# Side-chain substitutions in a minibinder against Yarrowia arsenate reductase

The chosen site on Yarrowia arsenate reductase (glutathione/glutaredoxin) posed a problem of mixed chemistry. A run of loop aspartates lay near an arginine, beside exposed aromatic and aliphatic groups. A binder had to accommodate both signs of charge while covering the nonpolar surface.

Target sequence: MMTTAISPTTLRTWMDGAKRVCVVDVRDDDYNQGGHIRGAVNFPSANFTKSFEDLVETSASAEAVVFHCQFSQVRGPQCARYYESKIKALDSFKGQEVCVLSGGFNSWYDEFACTKYIER

Starting sequence of the 68-residue minibinder: DRRLREMERIIRDFARDYRNGRVNPREFARERGIPVRYADNASDDRVFDAVYMYLYRQYRDYKRRNGQ

Modelled complex:
């Protein structure tokens, strides 16, 4: 298991810095309830495997790809593990860091509600 | 605070047991009288999220009332 859990504070720091980060929100019909993380892309978990190639293209320049769902207890980690296993099999794999946002959107919202770090 | 630690344990164990296939979230809620609502055809993952949210809110509200 190579996926790393990161805190909301760490992700905020990455977003404000030079690190190229792709935030992947895998929520389904619960997506955008309360908003979403600034700049996040939505790849719903229900169709994640069908969307894998599109995500690879979207995240191609990212040094880190950070997955989350509502709580990062089930869907987020599952999608992160799938992505990591598949990306490592590609001949072009360049050591992209695959992470899970600890506590999911719930923890993000608890920390950053009413800030620029939430989009609607 | 012993109650706060017990609530943390319940939440952690519920999530772990669900991931490992050892708990049914509908039965978990029913056995404990947890008053969550979900669609009749809701997936187990969505029921899990609803029950998890309830437990987390109880924990957060208790923590706030007790100055933690």
């Amino acid at each position: 298991m190579m996926t790393t859990a990161i805190s909301p504070t760490t992700l905020r720091t990455w977003m404000d810095g030079a690190k190229r980060v792709c935030v992947v929100d895998v929520r389904d019909d619960d997506y955008n309830q309360g908003g979403h993380i600034r700049g996040a892309v939505n790849f719903p978990s229900a169709n994640f495997t069908k969307s894998f190639e599109d995500l690879v293209e979207t995240s191609a320049s990212a040094e880190a790809v950070v997955f989350h769902c509502q709580f990062s207890q089930v869907r987020g980690p599952q999608c992160a593990r799938y992505y990591e296993s598949k990306i490592k099999a590609l001949d072009s794999f360049k050591g992209q860091e695959v992470c899970v946002l600890s506590g999911g959107f719930n923890s993000w919202y608890d920390e950053f509600a009413c800030t620029k770090y939430i989009e609607r | 605070d012993r109650r706060l630690r017990e609530m943390e344990r319940i939440i952690r164990d519920f999530a772990r047991d669900y991931r490992n296939g050892r708990v049914n979230p509908r039965e978990f809620a029913r056995e404990r009288g947890i008053p969550v609502r979900y669609a009749d055809n809701a997936s187990d993952d969505r029921v899990f999220d609803a029950v998890y949210m309830y437990l987390y809110r109880q924990y957060r509200d208790y923590k706030r009332r007790n100055g933690q």

All structures, and all gains, losses and neutral effects described here, were computed rather than measured.

In the starting model, the binder's first helix placed Tyr18 against target Val74, and Arg19 hydrogen-bonded to target Gln73. The third helix supplied the other contacts. Its Arg46 formed a salt bridge with target Asp29 and touched Asp30, while its Asp49 paired with target Arg75. Each also lay near a like charge. Binder Phe48, Tyr52 and Met53 together covered target Phe71, Gln73 and Val74. Farther along, binder Tyr56 rested on target Asn106, and both Tyr56 and Arg60 made polar contacts with target Asp110.

Each candidate was made from, and compared with, the best design at that point, called the parent sequence. Substitutions always refer to the binder.

## Ala39Pro + Met53Gln

If the binder underwent Ala39Pro + Met53Gln, its complex with the target was predicted to form far more readily. Loop residue Ala39 had made no steady target contact, whereas proline lay against target Asp29. In the third helix, Gln53 kept methionine's contact with target Phe71. Elsewhere, binder Arg46 gained a salt bridge to target Asp30, binder Asp45 met target Val74, and binder Asp49 settled against target Arg75. Binder Tyr56 lost its hydrogen bond to target Asp110.

Proline restricts the backbone and may have steadied the loop beside the target's aspartates, although the two substitutions could not be credited separately. Both were carried forward.

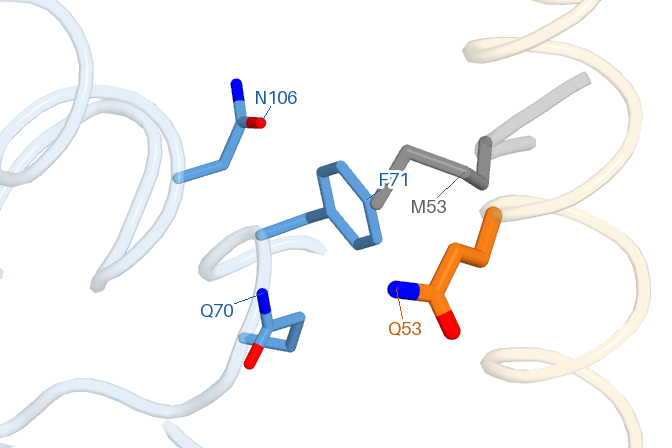
Met53Gln near target Gln70, Phe71 and Asn106, with the old side chain gray, the new one orange and target residues blue. In every panel, a dashed line is a polar contact in that particular model; some don't hold up in repeat predictions, and the text doesn't count them.

## Asp44Arg + Asp45Arg

For Asp44Arg + Asp45Arg, the predicted consequence was much worse binding. In the parent's third helix, Asp44 had no steady partner and Asp45 touched target Val74. The candidate could not be placed reliably on the target. Reversing both charges put bulky cations next to binder Arg46 and near target Arg75, so repulsion or crowding was plausible. The parent sequence was retained.

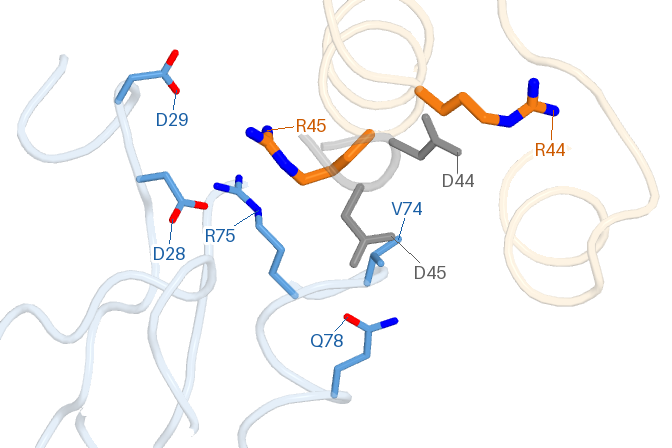
Asp44Arg + Asp45Arg with target Asp28, Asp29, Val74, Arg75 and Gln78.

## Asp45Glu

Asp45Glu was annotated as probably a far worse binder. Glutamate kept the contact with target Val74, extended to Arg75 and Gln78, and hydrogen-bonded to Gln78. These added contacts did not explain the decline. With charge unchanged, the extra length may have been difficult to accommodate, and the substitution was discarded.

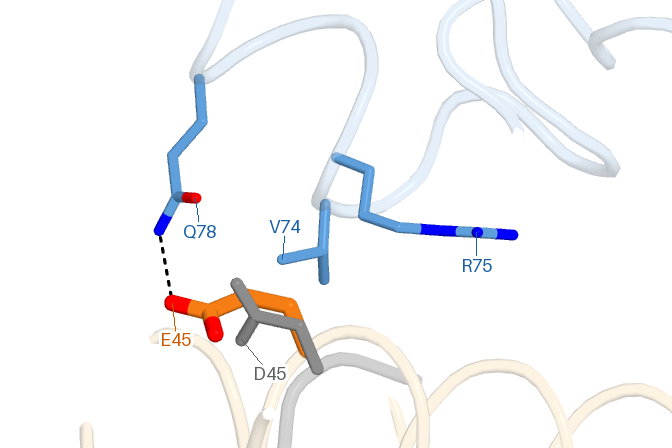
Asp45Glu with target Val74, Arg75 and Gln78.

## Arg46Val + Gln53Asp

Should the binder carry Arg46Val + Gln53Asp, its affinity was expected to fall sharply. Arg46 had bridged target Asp29 and Asp30, and Gln53 had rested on target Phe71. No dependable binding geometry emerged for the candidate. Valine could not replace the salt bridges, and aspartate brought a negative charge to an aromatic contact. Either could have been responsible, and neither was kept.

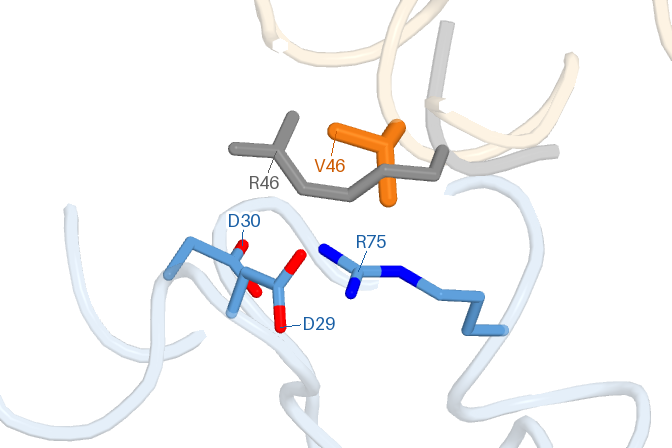
Arg46Val with target Asp29, Asp30 and Arg75.

## Asp49Glu

If the binder underwent Asp49Glu, the complex was predicted to form far less readily. Asp49, in the third helix, had lain against target Arg75 and formed a salt bridge with it, despite the nearby negative charge of target Asp30. With glutamate, the binder's placement became uncertain. One additional methylene apparently mattered, perhaps because it displaced the carboxylate from a narrow favorable position between these opposite charges. Aspartate was retained.

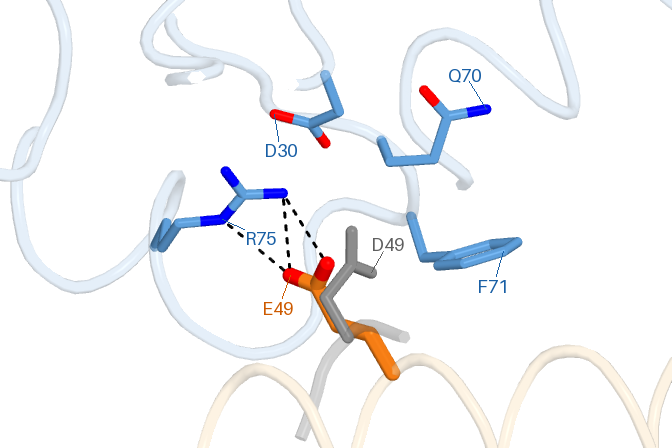
Asp49Glu with target Asp30, Gln70, Phe71 and Arg75.

## Pro39Asn

Pro39Asn came next, and predicted binding worsened. Proline had sat against target Asp29, which asparagine only grazed. The loss of this contact, or of the ring's restraint on the binder loop, could account for the result. This single substitution supported a contribution from proline, which stayed in the parent sequence.

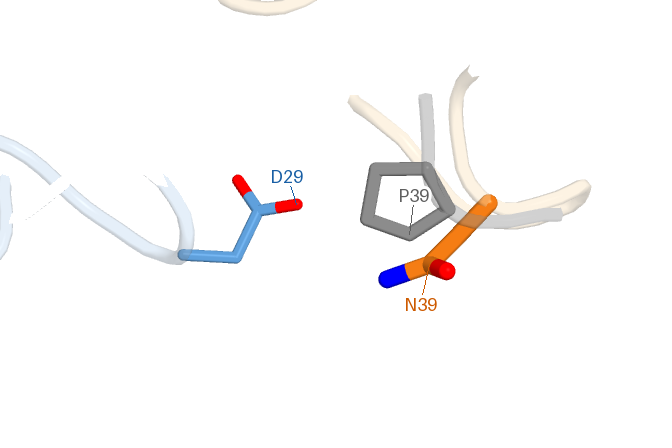
Pro39Asn with target Asp29.

## Phe28Tyr + Asp45Ala

The annotation for Phe28Tyr + Asp45Ala was a probable improvement in binding. Position 28, in the binder's second helix, made no steady target contact with either ring. At position 45, aspartate's contact with target Val74 gave way to an alanine contact with target Arg75.

Together with the glutamate and arginine results, this suggested that position 45 suited a small side chain and did not require a negative charge. An indirect effect of Tyr28 could not be excluded. Both substitutions entered the parent sequence.

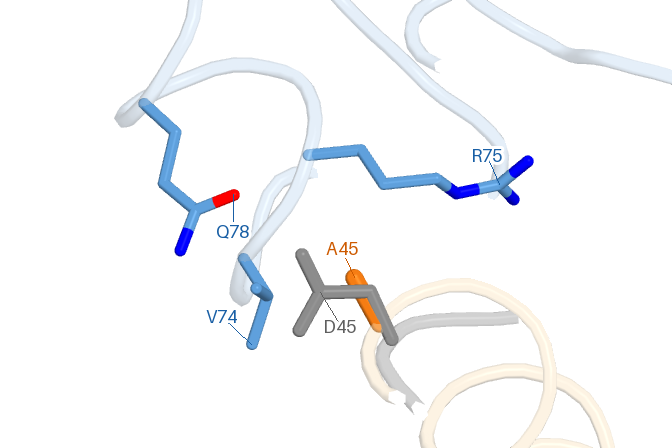
Asp45Ala with target Val74, Arg75 and Gln78.

## Phe48Arg + Asp49Glu

With Phe48Arg + Asp49Glu, affinity was expected to fall steeply. The parent used Phe48 to cover target Gln73 and Val74, and the adjacent Asp49 to pair with target Arg75. The candidate lacked a credible bound arrangement. Because Asp49Glu had already been damaging alone, the result said little about the arginine, and the pair was set aside.

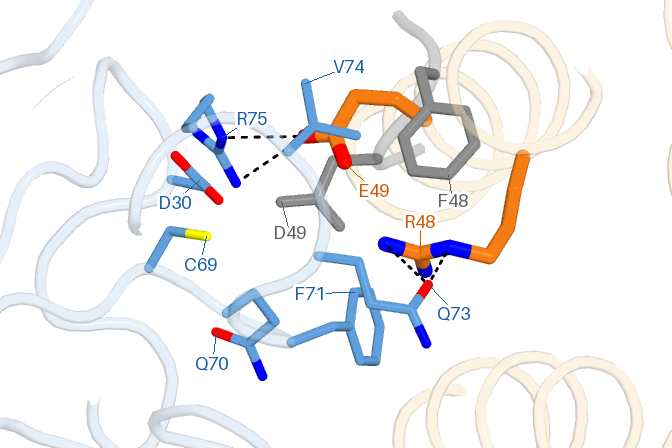
Phe48Arg + Asp49Glu with target Asp30, Cys69, Gln70, Phe71, Gln73, Val74 and Arg75.

## Pro39Thr + Gln53His

If the binder underwent Pro39Thr + Gln53His, its complex was predicted to form less readily. Threonine made only marginal contact with target Asp29, where proline had fitted closely, while histidine preserved glutamine's contact with target Phe71. The resemblance to Pro39Asn pointed toward the loss of proline, although histidine's effect was not isolated. The parent sequence was unchanged.

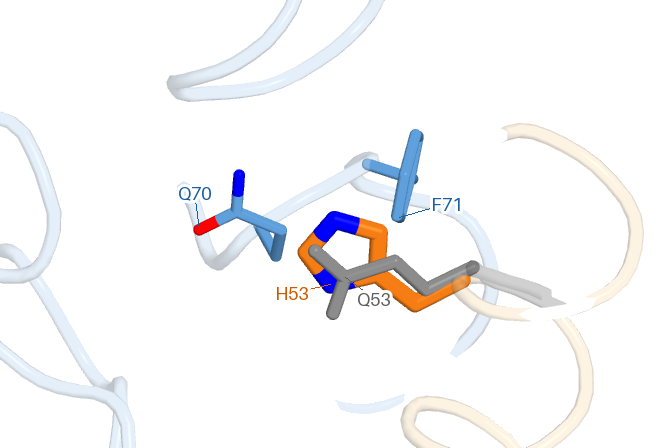
Gln53His with target Gln70 and Phe71.

## Phe48Arg

When Phe48Arg was examined alone, predicted binding worsened greatly. Phenylalanine had covered target Gln73 and Val74, and the arginine candidate could not be positioned with confidence. A flexible, charged side chain was presumably a poor replacement for a flat hydrophobic ring over valine, especially with target Arg75 nearby. Phe48 was kept.

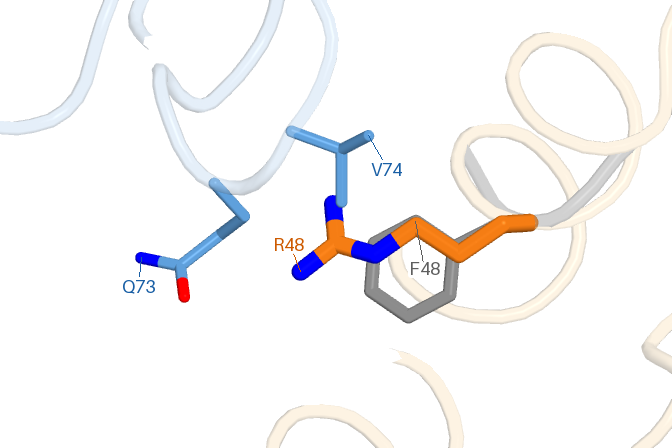
Phe48Arg with target Gln73 and Val74, the candidate superposed on the earlier design's pose.

## Arg60Lys

Arg60Lys was annotated as probably neutral for binding. Although Arg60, late in the third helix, had paired with target Asp110 in the starting model, it had no steady contact in the current parent. Lysine merely brushed Asp110. This edge of the interface seemed indifferent to the choice of cation, and the substitution was not adopted.

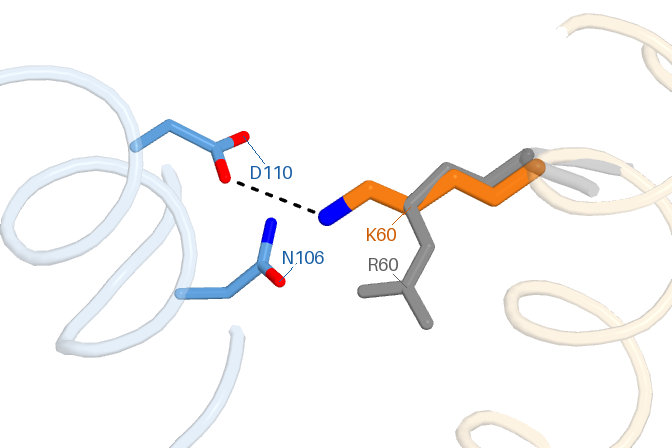
Arg60Lys with target Asn106 and Asp110.

## Asp40Glu + Arg46Gln

Should the binder carry Asp40Glu + Arg46Gln, a large fall in affinity was expected. Loop residue Asp40 had no steady target contact, whereas Arg46 engaged target Asp29 and Asp30. Modelling gave no trustworthy complex. Glutamine can donate hydrogen bonds but cannot offset the aspartates' charge, which made the loss of arginine the likelier cause. Neither substitution was carried forward.

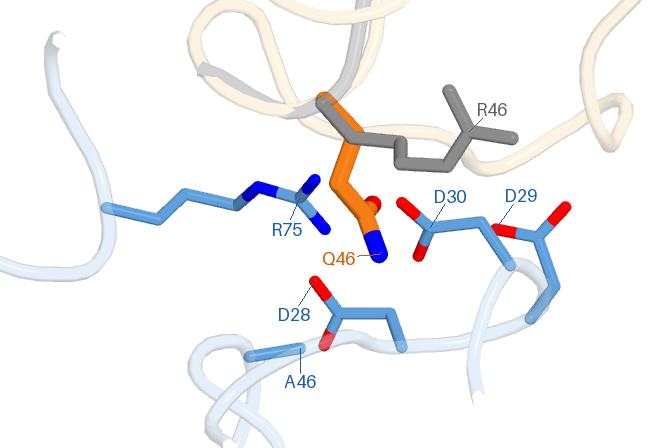
Arg46Gln with target Asp28, Asp29, Asp30, Ala46 and Arg75, the candidate superposed on the earlier design's pose.

## Arg19Asn + Asp49Glu

If the binder underwent Arg19Asn + Asp49Glu, the complex was predicted to form much less readily. Arg19 had hydrogen-bonded to target Gln73, and Asp49 had paired with target Arg75. As with the other Glu49 candidates, the bound geometry was unresolved. Glutamate was a sufficient explanation, so the importance of Arg19 remained open. The parent sequence stood.

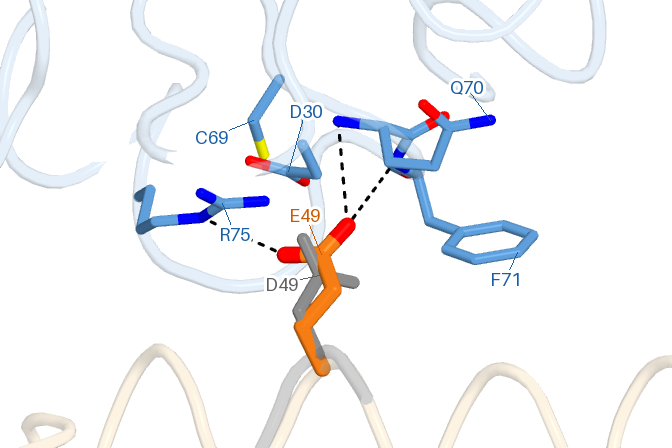
Asp49Glu with target Asp30, Cys69, Gln70, Phe71 and Arg75.

## Ile11Leu

In the case of Ile11Leu, predicted binding held about level. Neither side chain at this first-helix position made steady contact with the target. An exchange of similarly sized hydrophobic residues away from the interface was evidently tolerated, but isoleucine was retained.

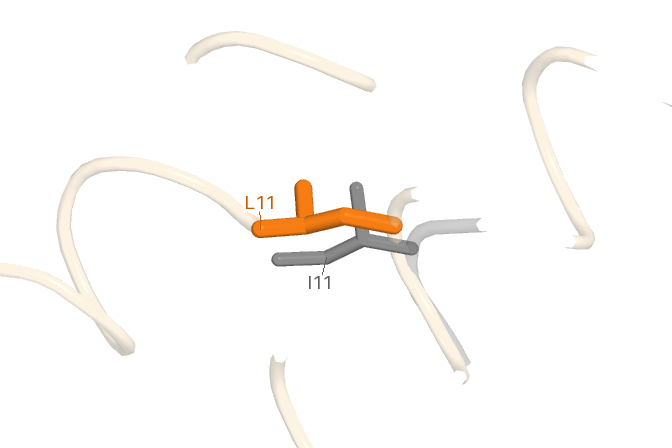
Ile11Leu, with no target residue close enough to be drawn.

## Tyr18Phe + Arg46Leu

Tyr18Phe + Arg46Leu was annotated as probably a much weaker binder. Tyr18 had rested on target Val74, and Arg46 had bridged target Asp29 and Asp30. The candidate had no well-defined position on the target. Phenylalanine preserved the aromatic ring, whereas leucine offered only hydrocarbon to the carboxylates. The loss of Arg46 was again the likelier cause, though it was never tested alone. Both substitutions were discarded.

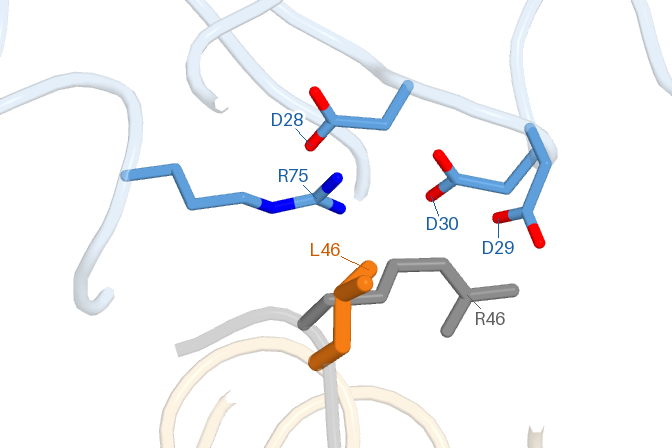
Arg46Leu with target Asp28, Asp29, Asp30 and Arg75.

## Ile34Arg

Should the binder carry Ile34Arg, its affinity was expected to rise. Neither isoleucine nor arginine at this loop position made steady target contact, so the contacts did not explain the gain. An effect on loop conformation or long-range electrostatics was possible. The substitution was carried forward.

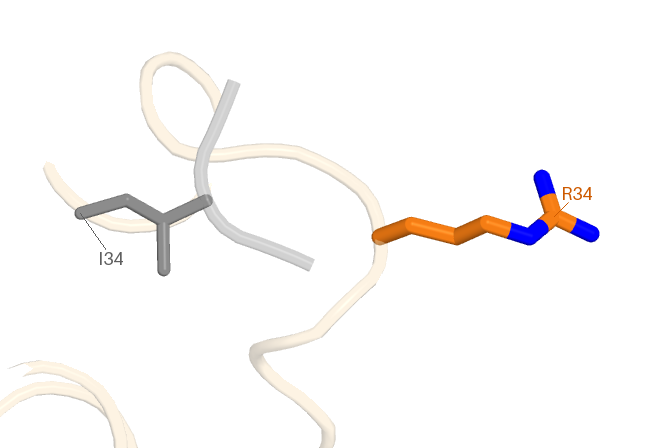
Ile34Arg, with the old binder superposed on the new pose and no target residue close enough to be drawn.

## The resulting design and the target's preferences

The best design overall combined Phe28Tyr + Ile34Arg + Ala39Pro + Asp45Ala + Met53Gln. It was predicted to bind far better than the starting design, and its interface was modelled with confidence.

Final sequence: DRRLREMERIIRDFARDYRNGRVNPREYARERGRPVRYPDNASDARVFDAVYQYLYRQYRDYKRRNGQ

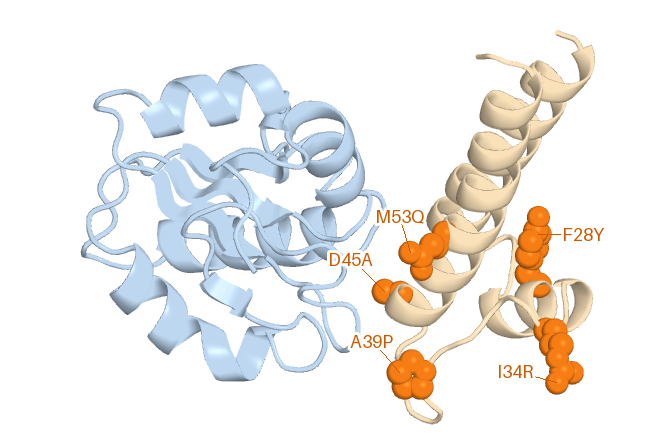
The whole final complex, with the target pale blue, the binder pale orange and side chains that differ from the start as orange spheres.

The predictions favored an interface centered on the binder's third helix, with arginine at position 46 for target Asp29 and Asp30, aspartate at 49 for target Arg75, and phenylalanine at 48 over target Gln73 and Val74. Proline at loop position 39 was preferred beside target Asp29. A small residue appeared to suit position 45, although alanine's contact with target Arg75 was not evident in the final model.

Around this center, binder Tyr52, Gln53 and Tyr56 covered target Phe71, with Tyr56 also hydrogen-bonding to target Asn106. Binder Tyr18 and Arg19 met target Val74 and Gln73. These contacts were present in the final model, but their individual value was not established. Binder positions 11 and 60 tolerated conservative exchanges, and arginine was favored at 34 without direct contact.

The predictions argued against lengthening the acidic side chain at binder position 45 or 49, replacing the ring at 48 with arginine, exchanging Pro39 for a small polar residue and, on evidence from paired substitutions, removing the positive charge at 46. At the center of this site, they favored side chains matched in length as well as charge.